# Antibody substitutions against an ABM domain-containing protein

The target, an ABM domain-containing protein from the Terrabacteria group, mixes nonpolar and charged side chains across helices, strands and loops. An antibody Fv binding such a surface must bury the nonpolar groups without leaving polar ones stripped of water and unpaired. The structures and binding effects described here were computed, and none was measured experimentally.

Target sequence: MSVVKINAIHVPEGKGPELEQASRPVPTRWTPGFEGFQLLRPVKGDDRYFVVTTWATEEDYRNWRDGKAGEHHGGDRRPVATGADLLEFETVEF

Starting Fv: VH: EVQLVESGGGLVQPGGSLRLSCVASGLTIGPYAMSWVRQAPGKGLEWVSAISGYEDYTYYSDSVKGRFTISRDSSMNTLYLQMDSLRVEDTAVYFCARNNGQGLFIFLLLFHGLAYWGQGTLVTVSS VL: QSVVTQPPSVSAAPGQKVTISCSGGSFDIGGFSVSWYQQLPGTAPKLLIYDNNIRRSGIPDRFSGSKSGTSATLDITGLQTGDEADYYCGTADIFEGRGVFGGGTKLTVL

A model of the two together, with the target as the first chain:
């Protein structure tokens, strides 16, 4: 199941364009399990930017997060959601 | 064995220059963000500079911007800090450190913490 | 200059618990991940906690981190004399393109 990780970021007034320029994607096809990147600009309903990354598995995300791709088998611990800055989802397949 | 080893510190007069090196063994630095962090005697940690894994985007604290230049040579697995126009307040132990996450995106370079540290090299700026 | 504040010192007896705070604003602590470092006397810093509450492999579970709003905390339970060290929180300000450390907290185990 693909997993989606969203970092929700408050951006200071007038700094949106700087974040958008600084968030230019580095080609990441060599990152194991990385499937995609989106930067979402707020329009209505929430005033935060969303940095959206999609991963083939939770373990692929954790290996990247922890900086030790392949050395650790994704660990026995599940990450605890922080609630404030990281939103975590699984894709629903039909 | 995983190691980061800094070198190039020493005694220098104000206005002088030094070049620090950090050689990695047992780990690669190429895809990872790298930082220099300094600690003046008896003081806390101060972040100095970082370089992204891919594309080599560079970042500097205001206190060193325009005077220091971070760079790396991935073929030699080595990080550098060129320090020019040195001041007495630059006196510190300089650590190199590797970020936990790969340099996927600029803001993510700063999130995942500095997982690997060298033992530091002392820079003394004194007349 | 650090925009992130820690108490300069804390102390407690062996076996006790301490909490070390790290306070900032919406665009550093409130907006980005927090990491915690231990620096034993005469040594390089060591990463304990990253991404607010993820304990690095090999760190005992008596160390834990949390974040709420613009404040983060490191809890250390079951204090041991070997825990006597300086503790730093770290975060980032992506808009200025810089890392940020708190001023550090000296833990004394009495």
């Amino acid at each position: 199941m693909s997993v989606v990780k969203i970092n929700a970021i408050h951006v200071p007034e007038g700094k949106g364009p700087e974040l958008e320029q600084a968030s230019r994607p580095v080609p990441t096809r060599w990152t194991p399990g990385f499937e995609g990147f989106q930067l979402l600009r707020p329009v209505k309903g929430d005033d935060r930017y969303f940095v959206v990354t999609t991963w083939a598995t939770e373990e692929d995300y954790r290996n990247w997060r922890d900086g030790k791709a392949g050395e650790h088998h994704g660990g026995d611990r599940r990450p605890v959601a922080t609630g404030a800055d990281l939103l975590e989802f699984e894709t629903v397949e039909f | 064995e995983v190691q980061l080893v800094e070198s190039g510190g020493g005694l220098v007069q104000p206005g002088g220059s030094l070049r620090l090196s950090c050689v990695a063994s047992g780990l690669t630095i190429g895809p990872y963000a790298m930082s220099w962090v300094r600690q003046a005697p008896g003081k806390g940690l101060e972040w100095v500079s970082a370089i992204s894994g891919y594309e080599d985007y560079t970042y500097y604290s205001d206190s060193v911007k325009g005077r220091f230049t971070i760079s790396r040579d991935s073929s030699m697995n080595t990080l550098y800090l060129q320090m020019d126009s040195l001041r007495v307040e630059d006196t510190a132990v300089y650590f190199c450190a590797r970020n936990n996450g790969q340099g996927l995106f600029i803001f993510l370079l700063l999130f995942h913490g500095l997982a690997y540290w060298g033992q530091g090299t002392l820079v003394t700026v004194s007349s | 200059q650090s925009v992130v504040t820690q108490p300069p010192s804390v102390s407690a007896a062996p076996g006790q618990k301490v909490t070390i705070s790290c306070s900032g604003g919406s665009f550093d602590i409130g907006g980005f991940s927090v990491s915690w470092y231990q620096q034993l006397p005469g040594t390089a810093p060591k990463l304990l906690i990253y991404d607010n509450n993820i304990r690095r492999s090999g760190i005992p579970d008596r160390f834990s981190g949390s974040k709420s709003g613009t404040s983060a905390t490191l809890d250390i339970t079951g204090l041991q004399t070997g825990d006597e060290a300086d503790y730093y929180c770290g975060t980032a300000d992506i808009f200025e393109g810089r890392g940020v450390f708190g001023g550090g907290t000296k833990l004394t185990v009495l």

The prefixes H: and L: mark the antibody's heavy and light chains, each numbered sequentially, and unprefixed residues belong to the target. Each design was built on and compared with the best so far, called the baseline.

## Design 1: H:Y54N + L:S57R

H:Y54 in CDR-H2 and L:S57 in CDR-L2 had no assignable partners, because the starting Fv could not be placed reliably on the target. Computed binding was essentially unchanged, and the starting Fv remained the baseline. The placement stayed uncertain.

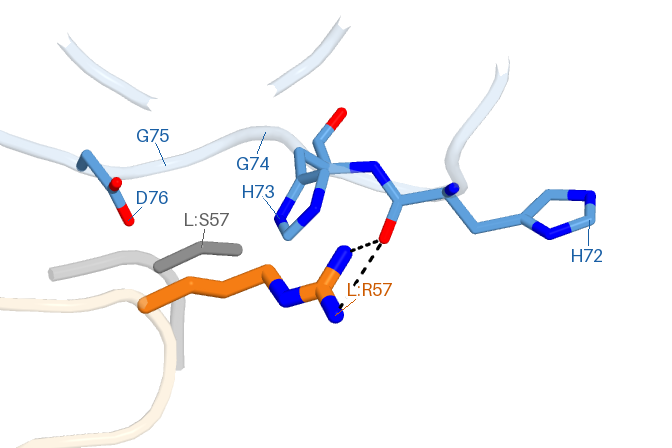
L:S57R near target residues H72 to D76, with the old side chain gray, the new one orange and the target blue. Here and below, any dashes link polar atoms that lie close in one sampled model; the discussion ignores those that don't recur across predictions.

## Design 2: H:L108E + L:G31R + L:Y50R

Charges replaced H:L108 in CDR-H3, L:G31 in CDR-L1 and framework L:Y50, all without known contacts. The design came out behind in the prediction and was dropped. It had no dependable pose to explain the loss.

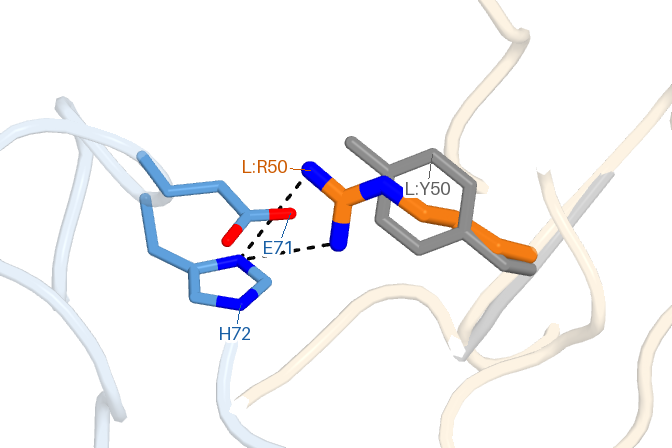
L:Y50R near E71 and H72, with the old binder laid onto the new pose.

## Design 3: H:N100H + H:G101D

These CDR-H3 neighbors also lacked defined partners. Computed binding went down, and the pair was discarded. The complex remained too uncertain to implicate either substitution.

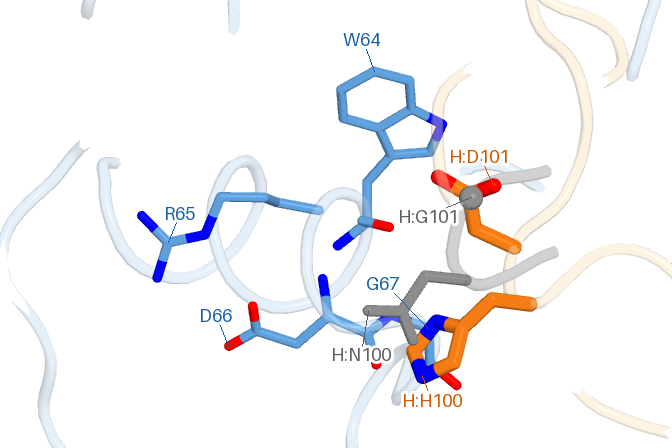
H:N100H + H:G101D with W64, R65, D66 and G67.

## Design 4: L:S57M

L:S57, still without assigned contacts, became methionine. The substitution was predicted to be tolerated but was not retained. Like arginine, this longer side chain produced no well-defined complex.

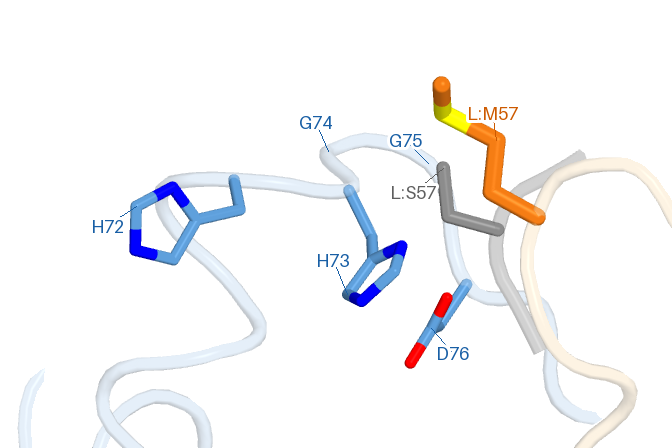
L:S57M near H72 to D76.

## Design 5: H:G101A + H:Q102E

Neither CDR-H3 residue had an established partner. Together the substitutions were predicted to stabilize the complex, giving a new baseline with a defined pose. H:A101 rested against helical W64, while H:E102 hydrogen-bonded to T31 and, through its backbone, to W64. Alanine may have stiffened the loop while glutamate supplied a good acceptor, but their contributions were not separated.

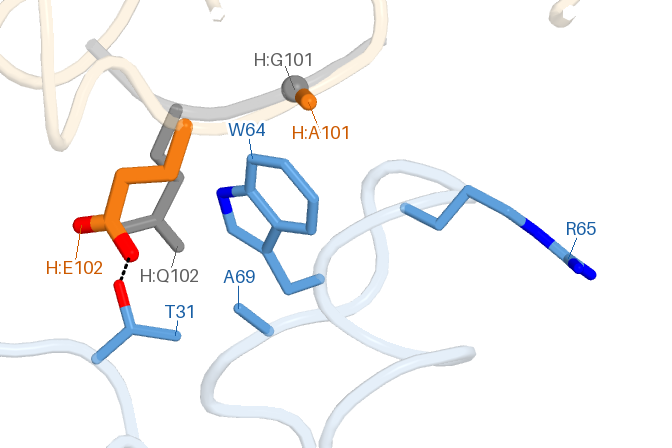
H:G101A + H:Q102E with T31, W64, R65 and A69.

## Design 6: H:E102Y + L:F95I

H:E102 had bonded to T31 and W64, and L:F95 in CDR-L3 had lain against V11, P12, K15 and L19. Computed binding held level, so the baseline stood. In a shifted pose, H:Y102 only grazed W30, T31 and W64, L:I95 met E18, and H:L104 left W55 and W64. New hydrogen bonds from H:Y32 to the G67 and A69 backbones may have compensated.

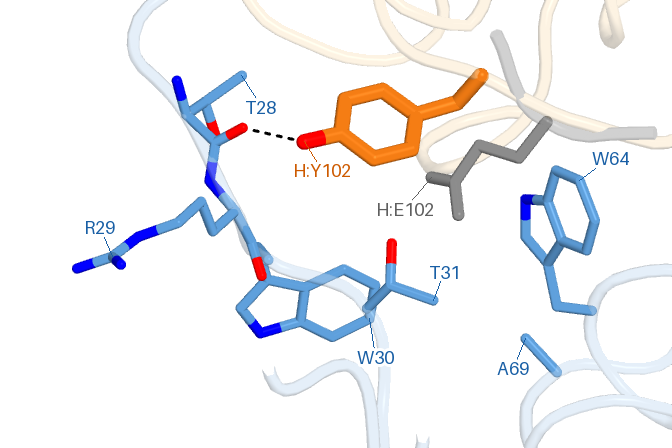
H:E102Y with W30, T31, W64 and A69.

## Design 7: L:G30N

L:G30 in CDR-L1 had only brushed D85. Asparagine left predicted affinity about the same and was not adopted. It made marginal contact with H10 and D85, probably too little to matter, while L:F27 lost H10, V11 and P12 and H:F105 gained T53.

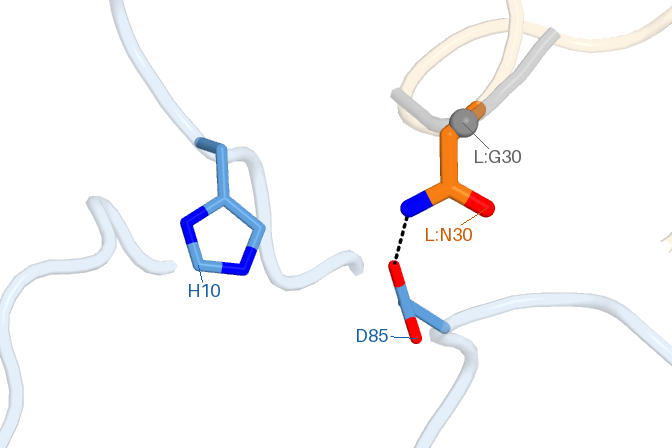
L:G30N with H10 and D85.

## Design 8: L:F95D

Aspartate replaced the ring that had covered V11, P12, K15 and L19. It was predicted to be tolerated, and the baseline was kept. L:D95 retained only P12, suggesting that the broad aromatic contact was dispensable or was offset by gains such as H:E55 reaching P27.

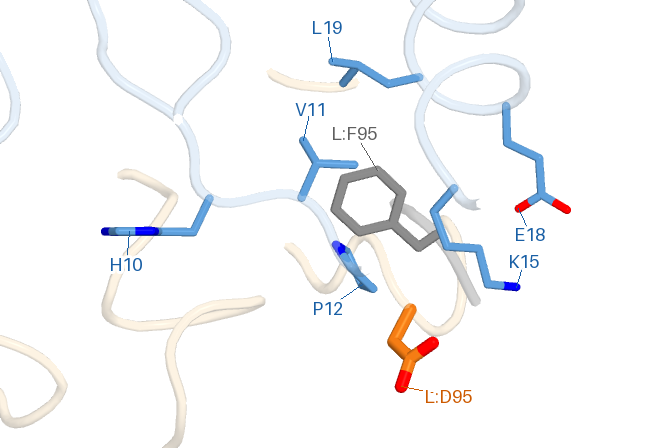
L:F95D with V11, P12, K15 and L19.

## Design 9: H:A101F

H:A101 had set its methyl group against W64. Phenylalanine was predicted to be damaging and was rejected. The Fv could no longer be placed reliably, possibly because the ring was too large for the space beside the tryptophan.

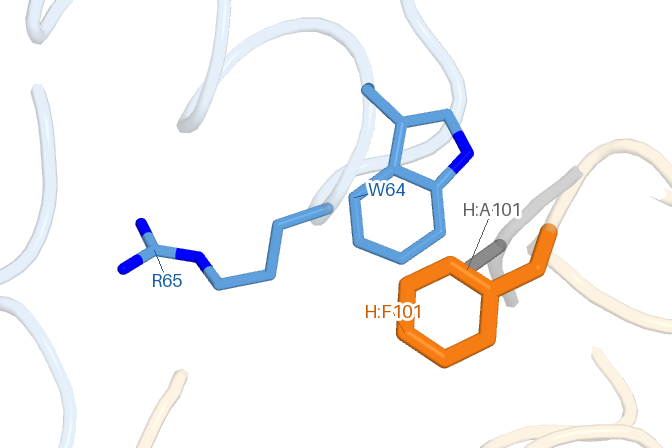
H:A101F with W64 and R65.

## Design 10: L:G31N

L:G31 had barely reached A8 and I9 at the end of a strand. With asparagine, computed binding went up, and the design became the baseline. L:N31 nestled against I9 and H10 and hydrogen-bonded to the H10 backbone, an interaction that a glycine has no side chain to provide and a likely source of the gain. Elsewhere, H:F107 gained a main-chain bond with A22, and H:N100 lost one with G67.

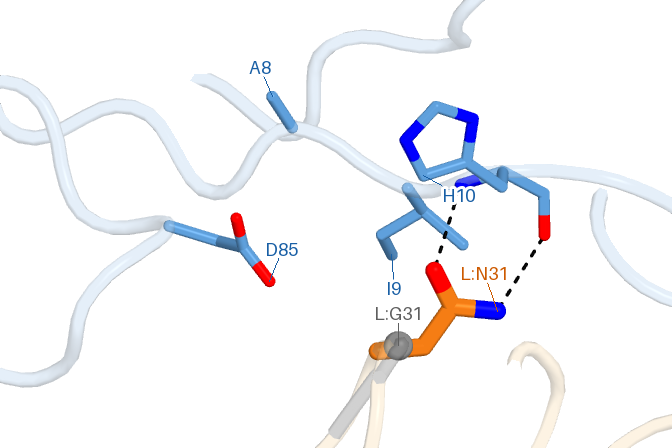
L:G31N with A8, I9, H10 and D85.

## Design 11: H:N100Q + H:H112N + L:N31S

H:N100 had bonded to the R65 backbone, H:H112 in CDR-H3 had leaned on R65, and L:N31 had engaged I9 and H10. The design came out even in the prediction and was set aside. H:Q100 moved to D66, H:N112 took up bonding to the R65 backbone, and L:S31 kept the bond to H10. Preserving these polar interactions may explain the tolerance.

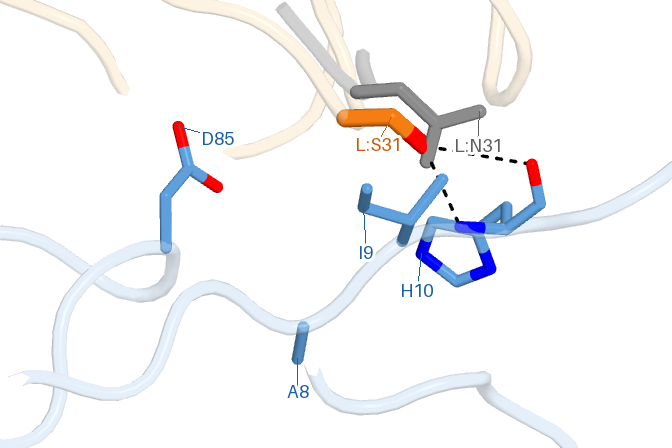
L:N31S with A8, I9, H10 and D85.

## Design 12: H:N100Q + L:N31S

The same residues bonding to R65 and H10 were replaced, with H:H112 left intact. Expected affinity hardly moved, and the baseline remained. H:Q100 again met D66, and L:S31 contacted I9 and bonded to the H10 backbone. Serine thus appeared an adequate substitute, and the R65 bond seemed expendable.

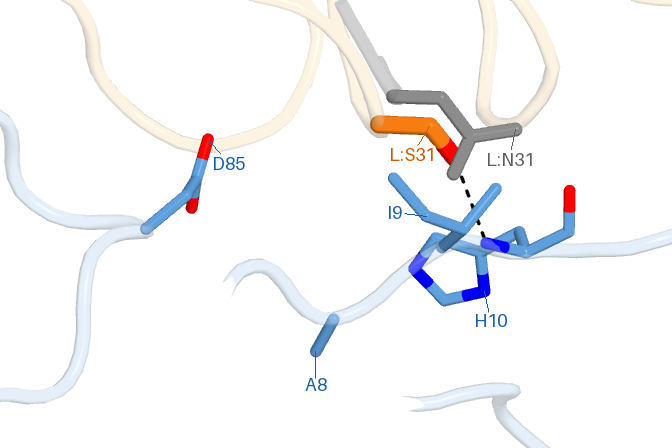
L:N31S beside A8, I9, H10 and D85.

## Design 13: H:Y54L + L:F95L

H:Y54 had rested on V26, and L:F95 on V11, P12 and K15. The two leucines were predicted to be neutral and were not carried forward. H:L54 only skimmed V26 and P27, and L:L95 kept just P12, suggesting that neither ring was essential on these loops.

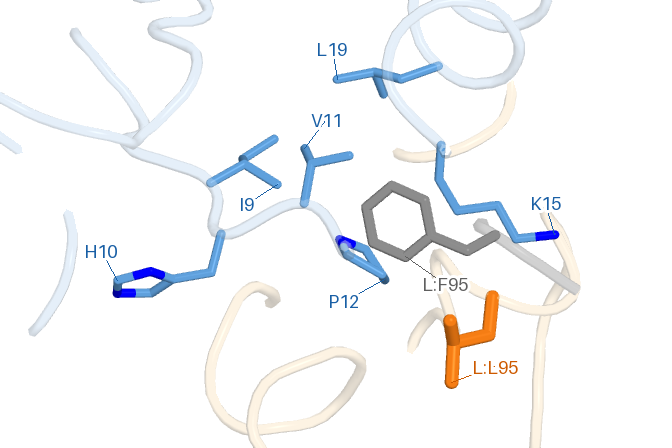
L:F95L with V11, P12, K15 and L19.

## Design 14: H:N100L + H:L108W + L:I94F

H:N100 had bonded to the R65 backbone, H:L108 had no persistent partner, and L:I94 in CDR-L3 had grazed L19 and A22. The combination was expected to enhance affinity and became the baseline. H:L100 lay against D66 and G67, the larger H:W108 reached V51 on a strand, and L:F94 made no lasting contact. Added nonpolar burial by the heavy chain was a plausible cause, although no substitution was tested alone.

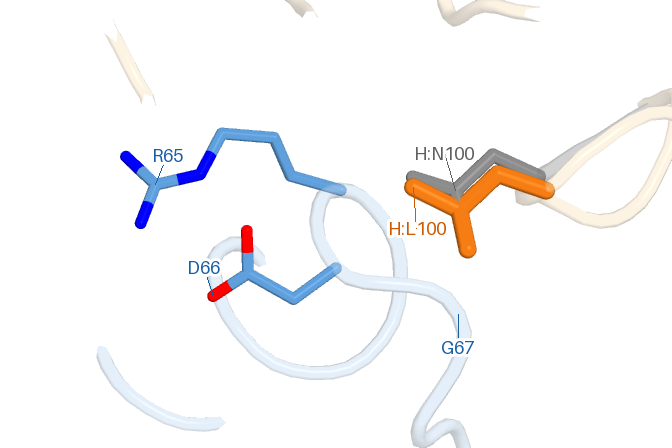
H:N100L with R65, D66 and G67.

## Design 15: H:G103Q + H:F107L

In CDR-H3, H:G103 had brushed V26, and H:F107 had covered helical L19 and S23. Computed binding showed no clear change, leaving the baseline in place. H:Q103 still scarcely touched V26, while H:L107 contacted L19 and A22 and formed a main-chain bond with A22. The exchanged contacts may have been of similar value.

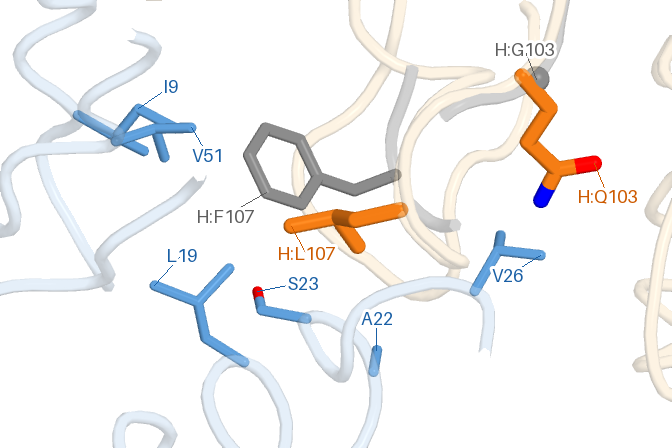
H:G103Q + H:F107L with L19, A22, S23 and V26.

## Design 16: H:F107L + L:F94I

H:F107 had sat on L19 and S23, whereas L:F94 had no regular partner. This pair came out ahead in the prediction and was adopted. H:L107 settled against A22, which the restored L:I94 lightly touched. Smaller aliphatic groups may have fitted the helix better, but the contacts did not clearly explain the gain, and H:F107L had brought none when paired with H:G103Q.

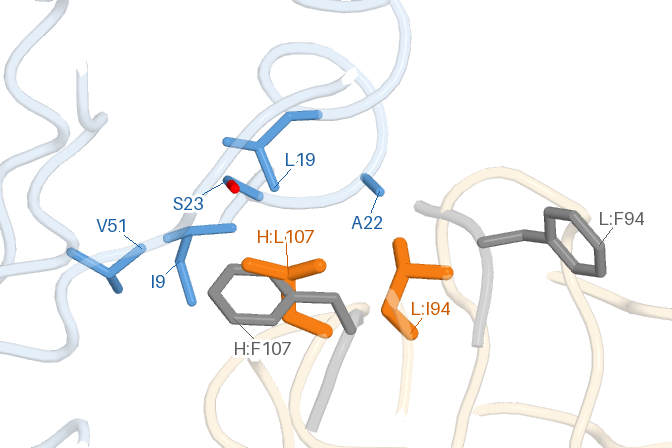
H:F107L + L:F94I with L19, A22 and S23.

## Design 17: H:H112F + L:N31G

H:H112 had only grazed R65, while L:N31 had contacted I9 and H10 and bonded to the H10 backbone. The pair was predicted to destabilize the complex severely and was rejected. H:F112 found no stable partner, L:G31 merely brushed D85, and H:Y54 lost P27. Removal of the H10 bond was the likelier cause given design 10, although the phenylalanine may have contributed.

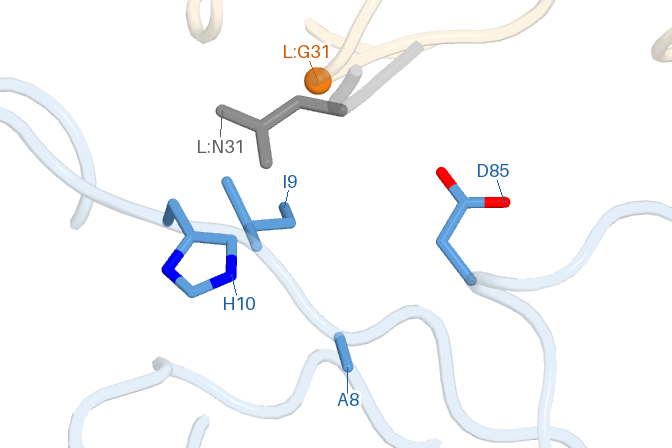
L:N31G with A8, I9, H10 and D85.

## The best design

Design 16 was best overall, carrying H:N100L + H:G101A + H:Q102E + H:F107L + H:L108W + L:G31N. Its computed binding was far above that of the starting Fv, with moderate confidence in the modelled interface.

Final Fv: VH: EVQLVESGGGLVQPGGSLRLSCVASGLTIGPYAMSWVRQAPGKGLEWVSAISGYEDYTYYSDSVKGRFTISRDSSMNTLYLQMDSLRVEDTAVYFCARNLAEGLFILWLLFHGLAYWGQGTLVTVSS VL: QSVVTQPPSVSAAPGQKVTISCSGGSFDIGNFSVSWYQQLPGTAPKLLIYDNNIRRSGIPDRFSGSKSGTSATLDITGLQTGDEADYYCGTADIFEGRGVFGGGTKLTVL

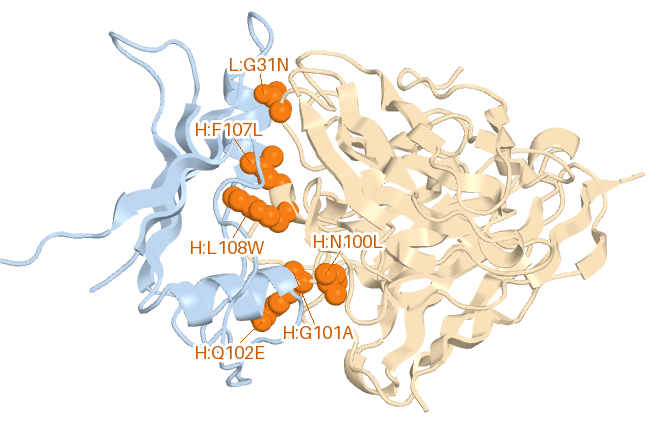
The final complex, with the target pale blue, the binder pale orange and side chains that differ from the start as orange spheres.

## What the predictions favored at this site

The predictions favored a largely hydrophobic CDR-H3. H:L104 contacted T31, F34, W55 and W64 and paired its backbone with V26, while H:F105 met P25, F34, F37 and T53; neither was substituted, so their importance was inferred from contacts. Around them, the preferred combinations placed leucine at H:100 against D66 and G67, alanine at H:101 against W64, aliphatic H:I106 and H:L107 against A22, and tryptophan at H:108 against V51.

The best-supported polar requirement was a small hydrogen-bonding side chain at L:31, asparagine or serine, directed at the H10 backbone. H:E102 bonded to T31 and L:Y50 to D66, although the glutamate could be replaced in a shifted pose. L:95 and H:54 were comparatively permissive.

The predictions argued against a bulky ring at H:101 and glycine at L:31, especially alongside H:H112F. They also disfavored the charge-adding combinations H:L108E + L:G31R + L:Y50R and H:N100H + H:G101D, although these were tested only before a pose was established.